# A nanobody against horseshoe crab MAD2B: design review

The surface covered by this nanobody combined a loop of charged, polar and aliphatic residues, a strand rich in phenylalanine, and the start of a helix with its neighbouring loops. It belonged to mitotic spindle assembly checkpoint protein MAD2B-like isoform X1 from Limulus polyphemus.

Target sequence: MEVCKVAADIYSEFMEVAINIILYWRNVYPAGAFEKGKIYNIPVHIAVHPEVQSYIENCIKIIHKLIENNEVEQVVICIFDRTLKPIEQFIFDIKIPTIHTLDENNCFLDVELALRSFCLKIATFSGIIEPDPLAFCFAVQLHTKESTGAALAFNEDVADEKSPWIEADSEHVTVKGGVIVPLRAATTCLGKMQLYIIRTKKEG

Starting nanobody (VHH, 115 residues): QVQLQESGGGLVQAGGSLRLSCAVSGITFSGLLLYWYRQAPGKQRELVAIIDPVGIARYADSAKGRFTISRDNTKNTVYLQMDNLKPEDTAVYYCNAVGDGADYWGQGTQVTVSS

Structure prediction before any mutation:
Amino acid sequence: MEVCKVAADIYSEFMEVAINIILYWRNVYPAGAFEKGKIYNIPVHIAVHPEVQSYIENCIKIIHKLIENNEVEQVVICIFDRTLKPIEQFIFDIKIPTIHTLDENNCFLDVELALRSFCLKIATFSGIIEPDPLAFCFAVQLHTKESTGAALAFNEDVADEKSPWIEADSEHVTVKGGVIVPLRAATTCLGKMQLYIIRTKKEG
Amino acid sequence: QVQLQESGGGLVQAGGSLRLSCAVSGITFSGLLLYWYRQAPGKQRELVAIIDPVGIARYADSAKGRFTISRDNTKNTVYLQMDNLKPEDTAVYYCNAVGDGADYWGQGTQVTVSS
């Protein structure tokens, strides 16, 4: 209904920004691979590499559809080393309210302020805990309410070399023995979002 | 069972081109890190190119500007396009796939560049 459609637009736009910010601050790519922008009235860095842009766009299309259908539970940005071992995960836990419509006196200023605070928290966290020097590549992992872990919507949309990586089951994508670092939680008219990180102990 | 099958090797004159292919079966292809290595007789195996799940390519210095790695997730295949080949490119070329902490190797394909 209206809440899920509005949340899909707003949260998918946010997730695009958040992925780029994470890639920048966690040194997944060199700083020269980003250009400066301004979103939510804060400076941000957006990846310029066409392959990365295409991958993110494809992920965002699926995230948007899942949110519209109220099927998303988590969006995870997983950072891997050269052996494709997960070393750091940024986990966005998303809960959309069951309310069927938004009021005309909507809460979009509060939503924008909350989303801005998530972006700022990612940046400030990165100033406290240094990126892992083993960071090599990333993937977006999607957990849905009825997912089997291996079969996401992207399987049917895979058509080129830029296809999104599809999550395996949870034991294969979890940083084993990792430290959980809660970053931010917010509740708005569009629901609740919680951001936390799981990372290897050595940088804690 | 995971299988990697290289093809496309052969004999070529210096300055020529070859396209190597590696078909992967028995594992979900789209999430793999994919590598090309080569080994000349009497030398250690060396990295040639890497392509990650997103499609970002990385190259050894000896390959930059001449070789292009790519992947086709609809065909479960990784490619190495080799242009402007030189006699020192003569080697057995190996496909390597890495996923979920395990790695898999093909049997190799011979590339021979004559002067």

All structures and binding outcomes here came from computational prediction, and none was measured. Residues are numbered sequentially along each chain, not by an antibody scheme.

In the starting model, the binder's CDR1 bridged the target's loop and strand. Leu33 lay against target Arg82, Leu84 and Phe136, and Tyr35 hydrogen-bonded to the Arg82 backbone. In CDR2, Ile50, Asp52 and Arg58 met target Phe136 and Cys137, while Val54 and Ile56 reached the helix. Val98 of CDR3 rested on target Thr83. Each variant was made from, and compared with, the working design, meaning the best design up to that point.

## The Phe136 strand and the Leu84 loop

The swap of binder Arg58 to Pro looked like a large step backward in the prediction. The CDR2 arginine had lain against target Phe136 and hydrogen-bonded to its backbone, whereas the proline variant could not be placed reliably on the target. Proline restricts the main chain and lacks an amide hydrogen, so distortion of the binder's strand may have mattered more than the loss of arginine. Arg58 stayed.

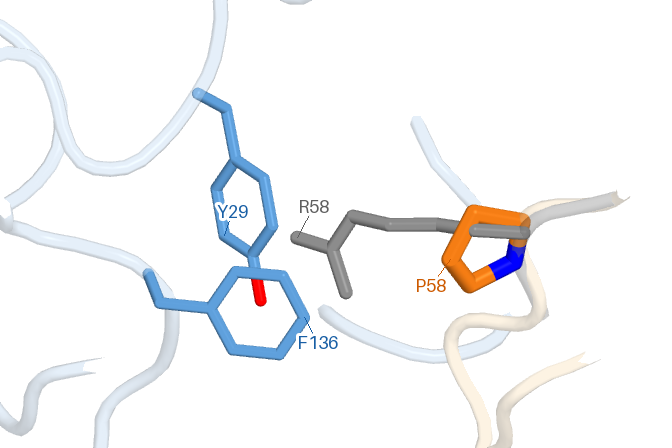
Binder Arg58 to Pro, laid onto the earlier design's pose, with the old side chain in gray, the new one in orange, and target Tyr29 and Phe136 in blue. Here and below, any dashes link polar atoms that lie close in one sampled model; the text follows the consensus of the predictions, so the two can differ.

As for Gly31 to Asn together with Gly99 to Ile, the binder was predicted to bind better. Both glycines had only grazed target Leu84. Ile99 in CDR3 now packed against that leucine, while Asn31 in CDR1 made glancing contact with it and with target Trp165. New backbone-to-backbone hydrogen bonds also joined binder Asp100 to target Thr83 and Leu84, and binder Gly101 to Thr83. A branched hydrophobic residue in place of a flexible glycine plausibly settled CDR3 along the target loop, although neither swap was tested alone. Both entered the working design.

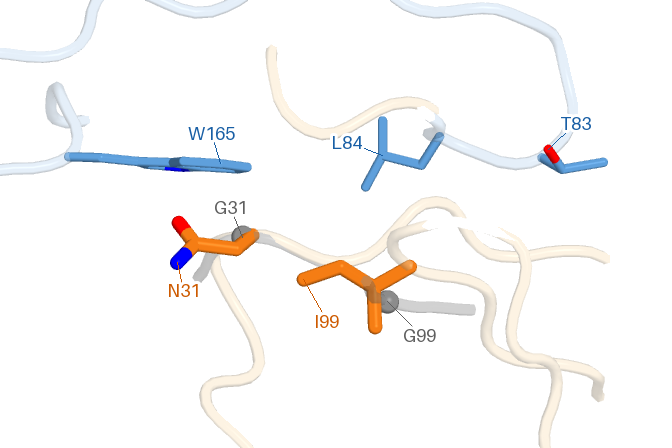
Binder Gly31 to Asn and Gly99 to Ile, with target Thr83, Leu84 and Trp165.

## CDR2 between helix and strand

With binder Val54 changed to Pro, predicted binding was far weaker than for the working design. Valine had fitted among target Val52, Tyr55 and Phe138, a hydrophobic patch suited to a compact nonpolar side chain. The variant yielded no dependable bound arrangement. Proline is close to valine in size, so its constraint on the CDR2 turn, directly after Pro53, was a likelier cause than bulk. The swap was dropped.

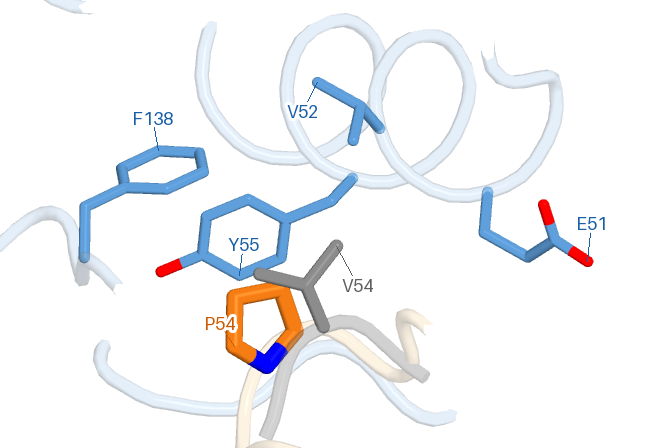
Binder Val54 to Pro, with target Glu51, Val52, Tyr55 and Phe138.

The Ile50 to Tyr variant came out of the modelling as a severe setback. Binder Ile50 had sat against the ring of target Phe136, and with tyrosine the binder's placement became uncertain. A longer, rigid ring with a polar tip may not have fitted the space that isoleucine filled. Ile50 was retained.

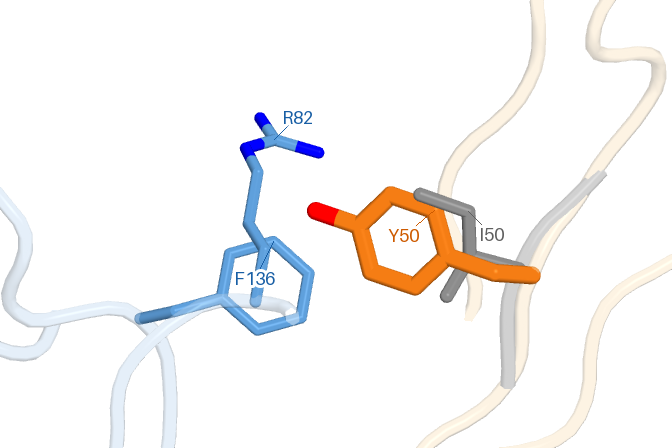
Binder Ile50 to Tyr, laid onto the earlier design's pose, with target Arg82 and Phe136.

## Around target Leu84

As for Asn31 to Lys combined with Asp100 to Tyr, the binder ended up with far worse predicted binding. Binder Asn31 had only brushed target Leu84 and Trp165, while the Asp100 backbone had paired with target Thr83 and Leu84. No trustworthy complex emerged for the variant. Tyrosine could in principle make the same backbone bonds, but its bulk may have reshaped CDR3, or the lysine may have been poorly suited to its hydrophobic neighbours. The effects could not be separated, and neither swap was kept.

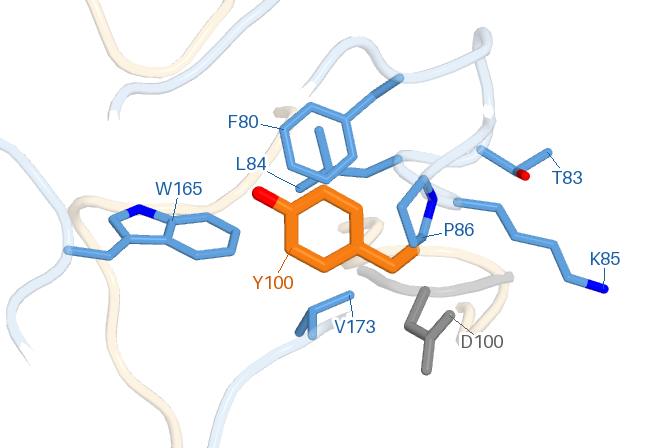
Binder Asp100 to Tyr, laid onto the earlier design's pose, with target residues including Thr83, Leu84, Lys85 and Trp165.

With binder Pro53 changed to Leu, modelled binding was stronger than for the working design. This CDR2 residue lay against target Leu84 both before and after, so no new partner explained the gain. Leucine may have fitted that hydrophobic neighbour more closely, or removing proline may have relaxed the turn. Leu53 was carried forward.

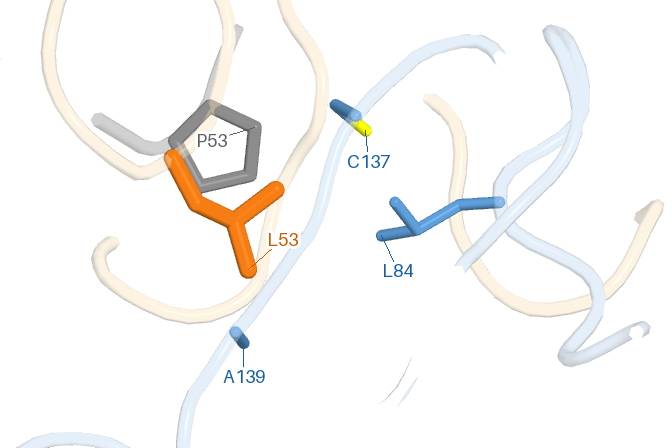
Binder Pro53 to Leu, with target Leu84, Cys137 and Ala139.

The swap of binder Leu33 to Ile looked like a step backward in the computed complex. Isoleucine reached the same target residues as leucine, namely Arg82, Leu84 and Phe136, so the contacts did not account for the loss. The two side chains differ in where they branch, which suggested that this site was sensitive to shape as well as hydrophobicity. Leu33 remained.

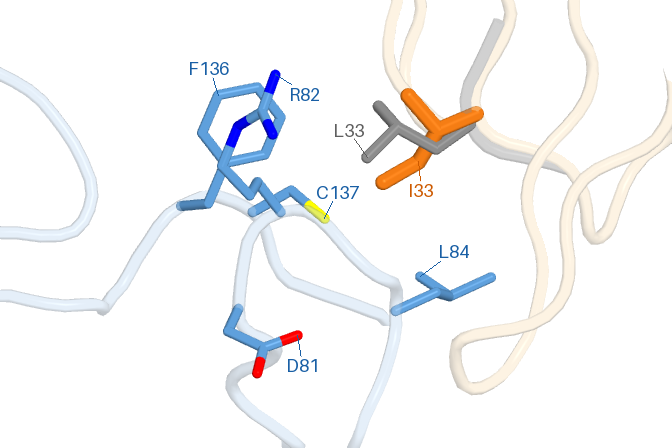
Binder Leu33 to Ile, with target Asp81, Arg82, Leu84, Phe136 and Cys137.

## The CDR2 turn

As for Ile56 to Val, the binder was expected to bind better. In the working design, binder Ile56 had contacted target Tyr29, His49 and Val52. Valine, one carbon smaller, kept Tyr29 and His49 but no longer reached Val52. The lost contact did not itself explain an improvement, though a shorter side chain may have let CDR2 sit more comfortably beside the helix. Val56 joined the working design.

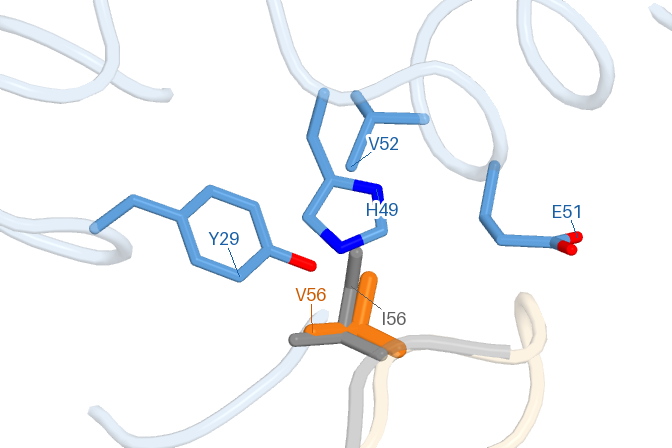
Binder Ile56 to Val, with target Tyr29, His49, Glu51 and Val52.

With binder Leu53 changed to Phe, computed binding was far weaker than for the working design. Leucine had rested on target Leu84, whereas the ring also reached Phe80, Phe138, Ala139 and Trp165. Binder Val54 picked up contact with target Val52, but binder Asp100 lost its backbone hydrogen bond to target Leu84. The ring may have wedged into the hydrophobic surface and shifted CDR3 out of alignment, so that touching more residues gave a poorer overall fit. Leu53 stayed.

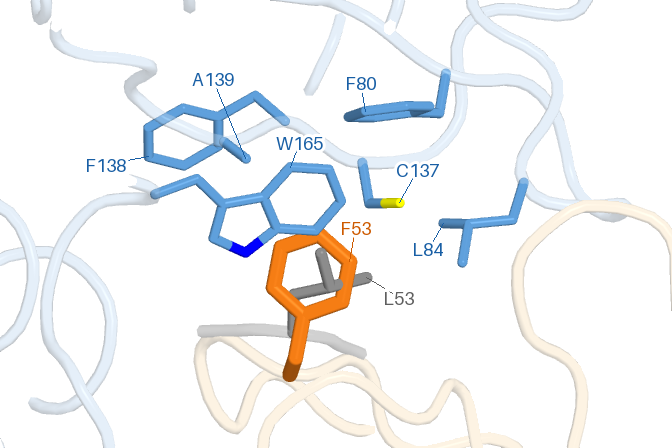
Binder Leu53 to Phe, with target Phe80, Leu84, Cys137, Phe138, Ala139 and Trp165.

## CDR3 and CDR1

The Asp103 to Glu variant looked like a wash in the prediction. Neither side chain at this binder CDR3 position made lasting contact with the target. Lengthening it while keeping its charge presumably changed little at the interface, and the working design kept Asp103.

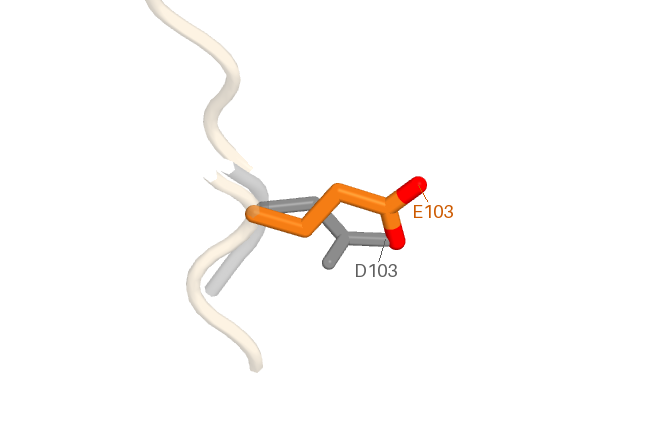
Binder Asp103 to Glu, with no target residue near enough to be drawn.

As for Leu32 to Trp, the binder ended up binding worse in the model. Despite its size, tryptophan at this CDR1 position only skimmed target Leu84, as leucine had. Elsewhere, binder Leu53 gained contact with target Phe80 and Cys137, but Ile99 came away from target Leu84, and Asp100 lost its backbone bonds to Thr83 and Leu84. The large ring seemed to act indirectly, tilting the binder toward CDR2 at the expense of CDR3. It was not adopted.

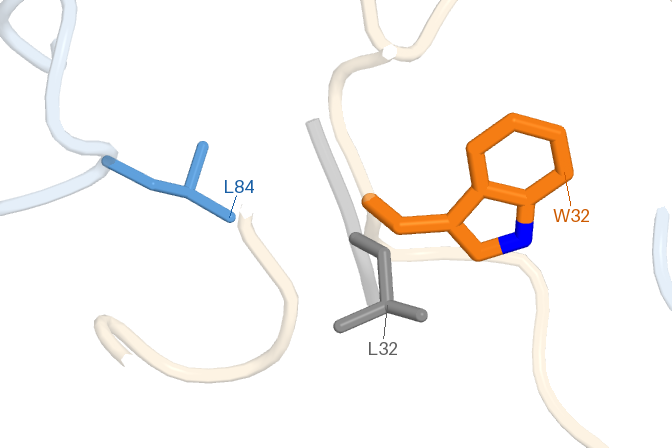
Binder Leu32 to Trp, with target Leu84.

With the binder swaps Asn31 to Val and Leu33 to Met in place, predicted binding was weaker than for the working design. Val31 sat more firmly against target Trp165 than asparagine had, and Met33 added target Cys137 to the existing contacts with Arg82, Leu84 and Phe136. These gains left the decline unexplained. Flexible methionine can be costly to hold in one conformation, but either swap could have been responsible. Both were set aside.

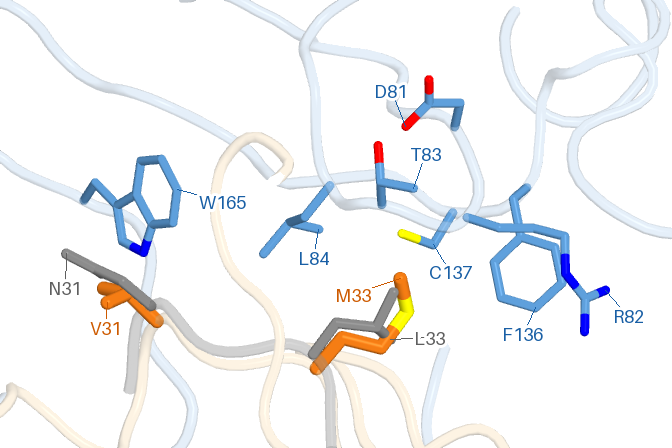
Binder Asn31 to Val and Leu33 to Met, with target residues including Arg82, Leu84, Phe136, Cys137 and Trp165.

## Facing target Thr83 and Phe136

The variant pairing Arg58 to Ser with Val98 to Tyr was predicted to be about level with the working design. Binder Ser58 kept only a faint contact with target Phe136 and lacked arginine's hydrogen bond. Tyr98 lay on target Thr83 as valine had, while binder Asp100 lost its backbone bond to that threonine. The arginine's hydrogen bond therefore appeared dispensable, unless tyrosine was compensating for it. Neither swap was carried forward.

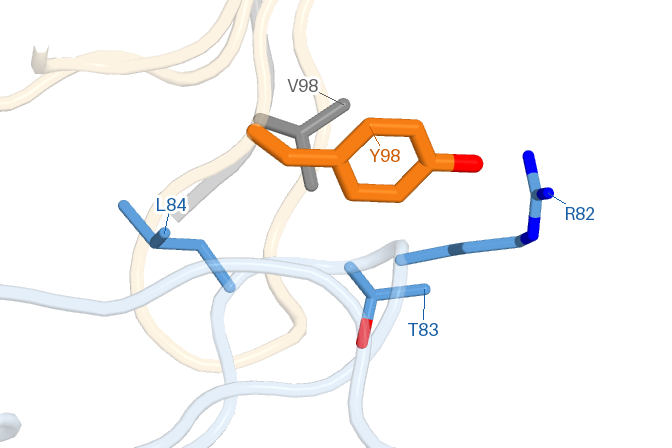
Binder Val98 to Tyr, with target Arg82, Thr83 and Leu84.

As for Leu33 to Ala, the binder was computed to bind worse. Alanine still met target Leu84 but fell short of Arg82 and Phe136. Binder Leu53 gained contact with target Phe80, while Ile99 lost its hold on Leu84. A methyl group was apparently too small to bridge the target's loop and strand. Leucine was kept, and the isoleucine and alanine variants together suggested that both its shape and its reach counted.

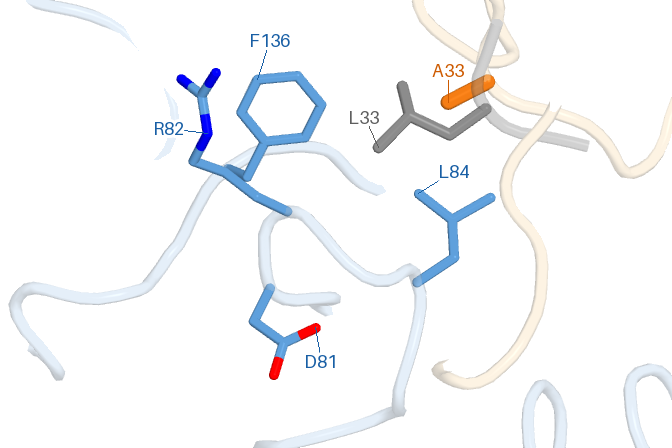
Binder Leu33 to Ala, with target Asp81, Arg82, Leu84 and Phe136.

With binder Val98 changed to Ala, expected binding was about the same as for the working design. Alanine preserved the contact with target Thr83. Since valine and tyrosine had also made it, that contact probably depended on atoms near the backbone more than on side-chain size. Val98 was left in place.

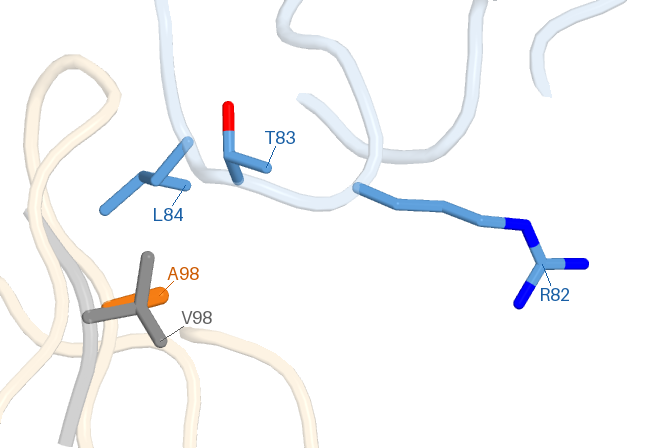
Binder Val98 to Ala, with target Arg82, Thr83 and Leu84.

## The whole interface

The best design overall carried Gly31 to Asn, Pro53 to Leu, Ile56 to Val and Gly99 to Ile. It was predicted to bind far better than the starting nanobody, and its interface was modelled with confidence. The binder's framework also took part: Asn73 hydrogen-bonded to the backbone of target Glu161, while Asp72 sat close to that same negatively charged residue, a possible repulsion that no variant tested.

Final sequence: QVQLQESGGGLVQAGGSLRLSCAVSGITFSNLLLYWYRQAPGKQRELVAIIDLVGVARYADSAKGRFTISRDNTKNTVYLQMDNLKPEDTAVYYCNAVIDGADYWGQGTQVTVSS

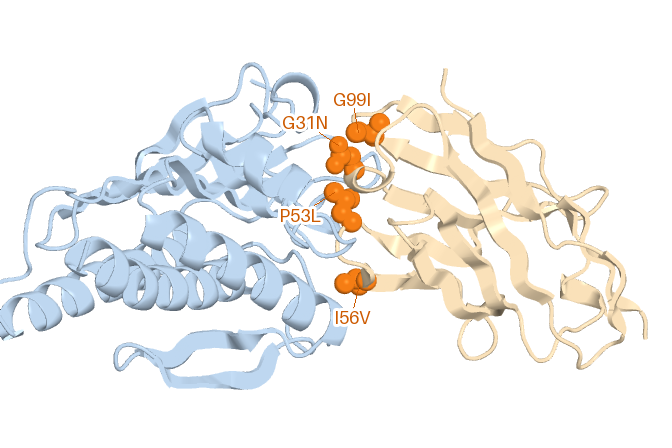
The whole final complex, with the target in pale blue, the binder in pale orange, and the side chains that differ from the start as orange spheres.

The predictions favored a binder that surrounded target Leu84 with medium-sized aliphatic side chains: Leu33, which also bridged to Arg82 and Phe136, Leu53, and Ile99, which arrived together with Asn31. They also favored keeping the binder's backbone at positions 100 and 101 paired with the target loop at Thr83 and Leu84. Along CDR2, compact nonpolar residues fared best, with Ile50 on target Phe136, Val54 against Tyr55 and Phe138, and Val56 beside Tyr29 and His49. Binder position 98 was permissive, 103 accepted a conservative swap, and 58 tolerated serine alongside Tyr98.

The changes to avoid, by these predictions, were proline at binder positions 54 and 58, aromatic rings at 32, 50 and 53, a shorter or differently branched residue at 33, and the pairs Lys31 with Tyr100 and Val31 with Met33. Added bulk that reached more of the target was a poor trade whenever it disturbed the backbone pairing of CDR3.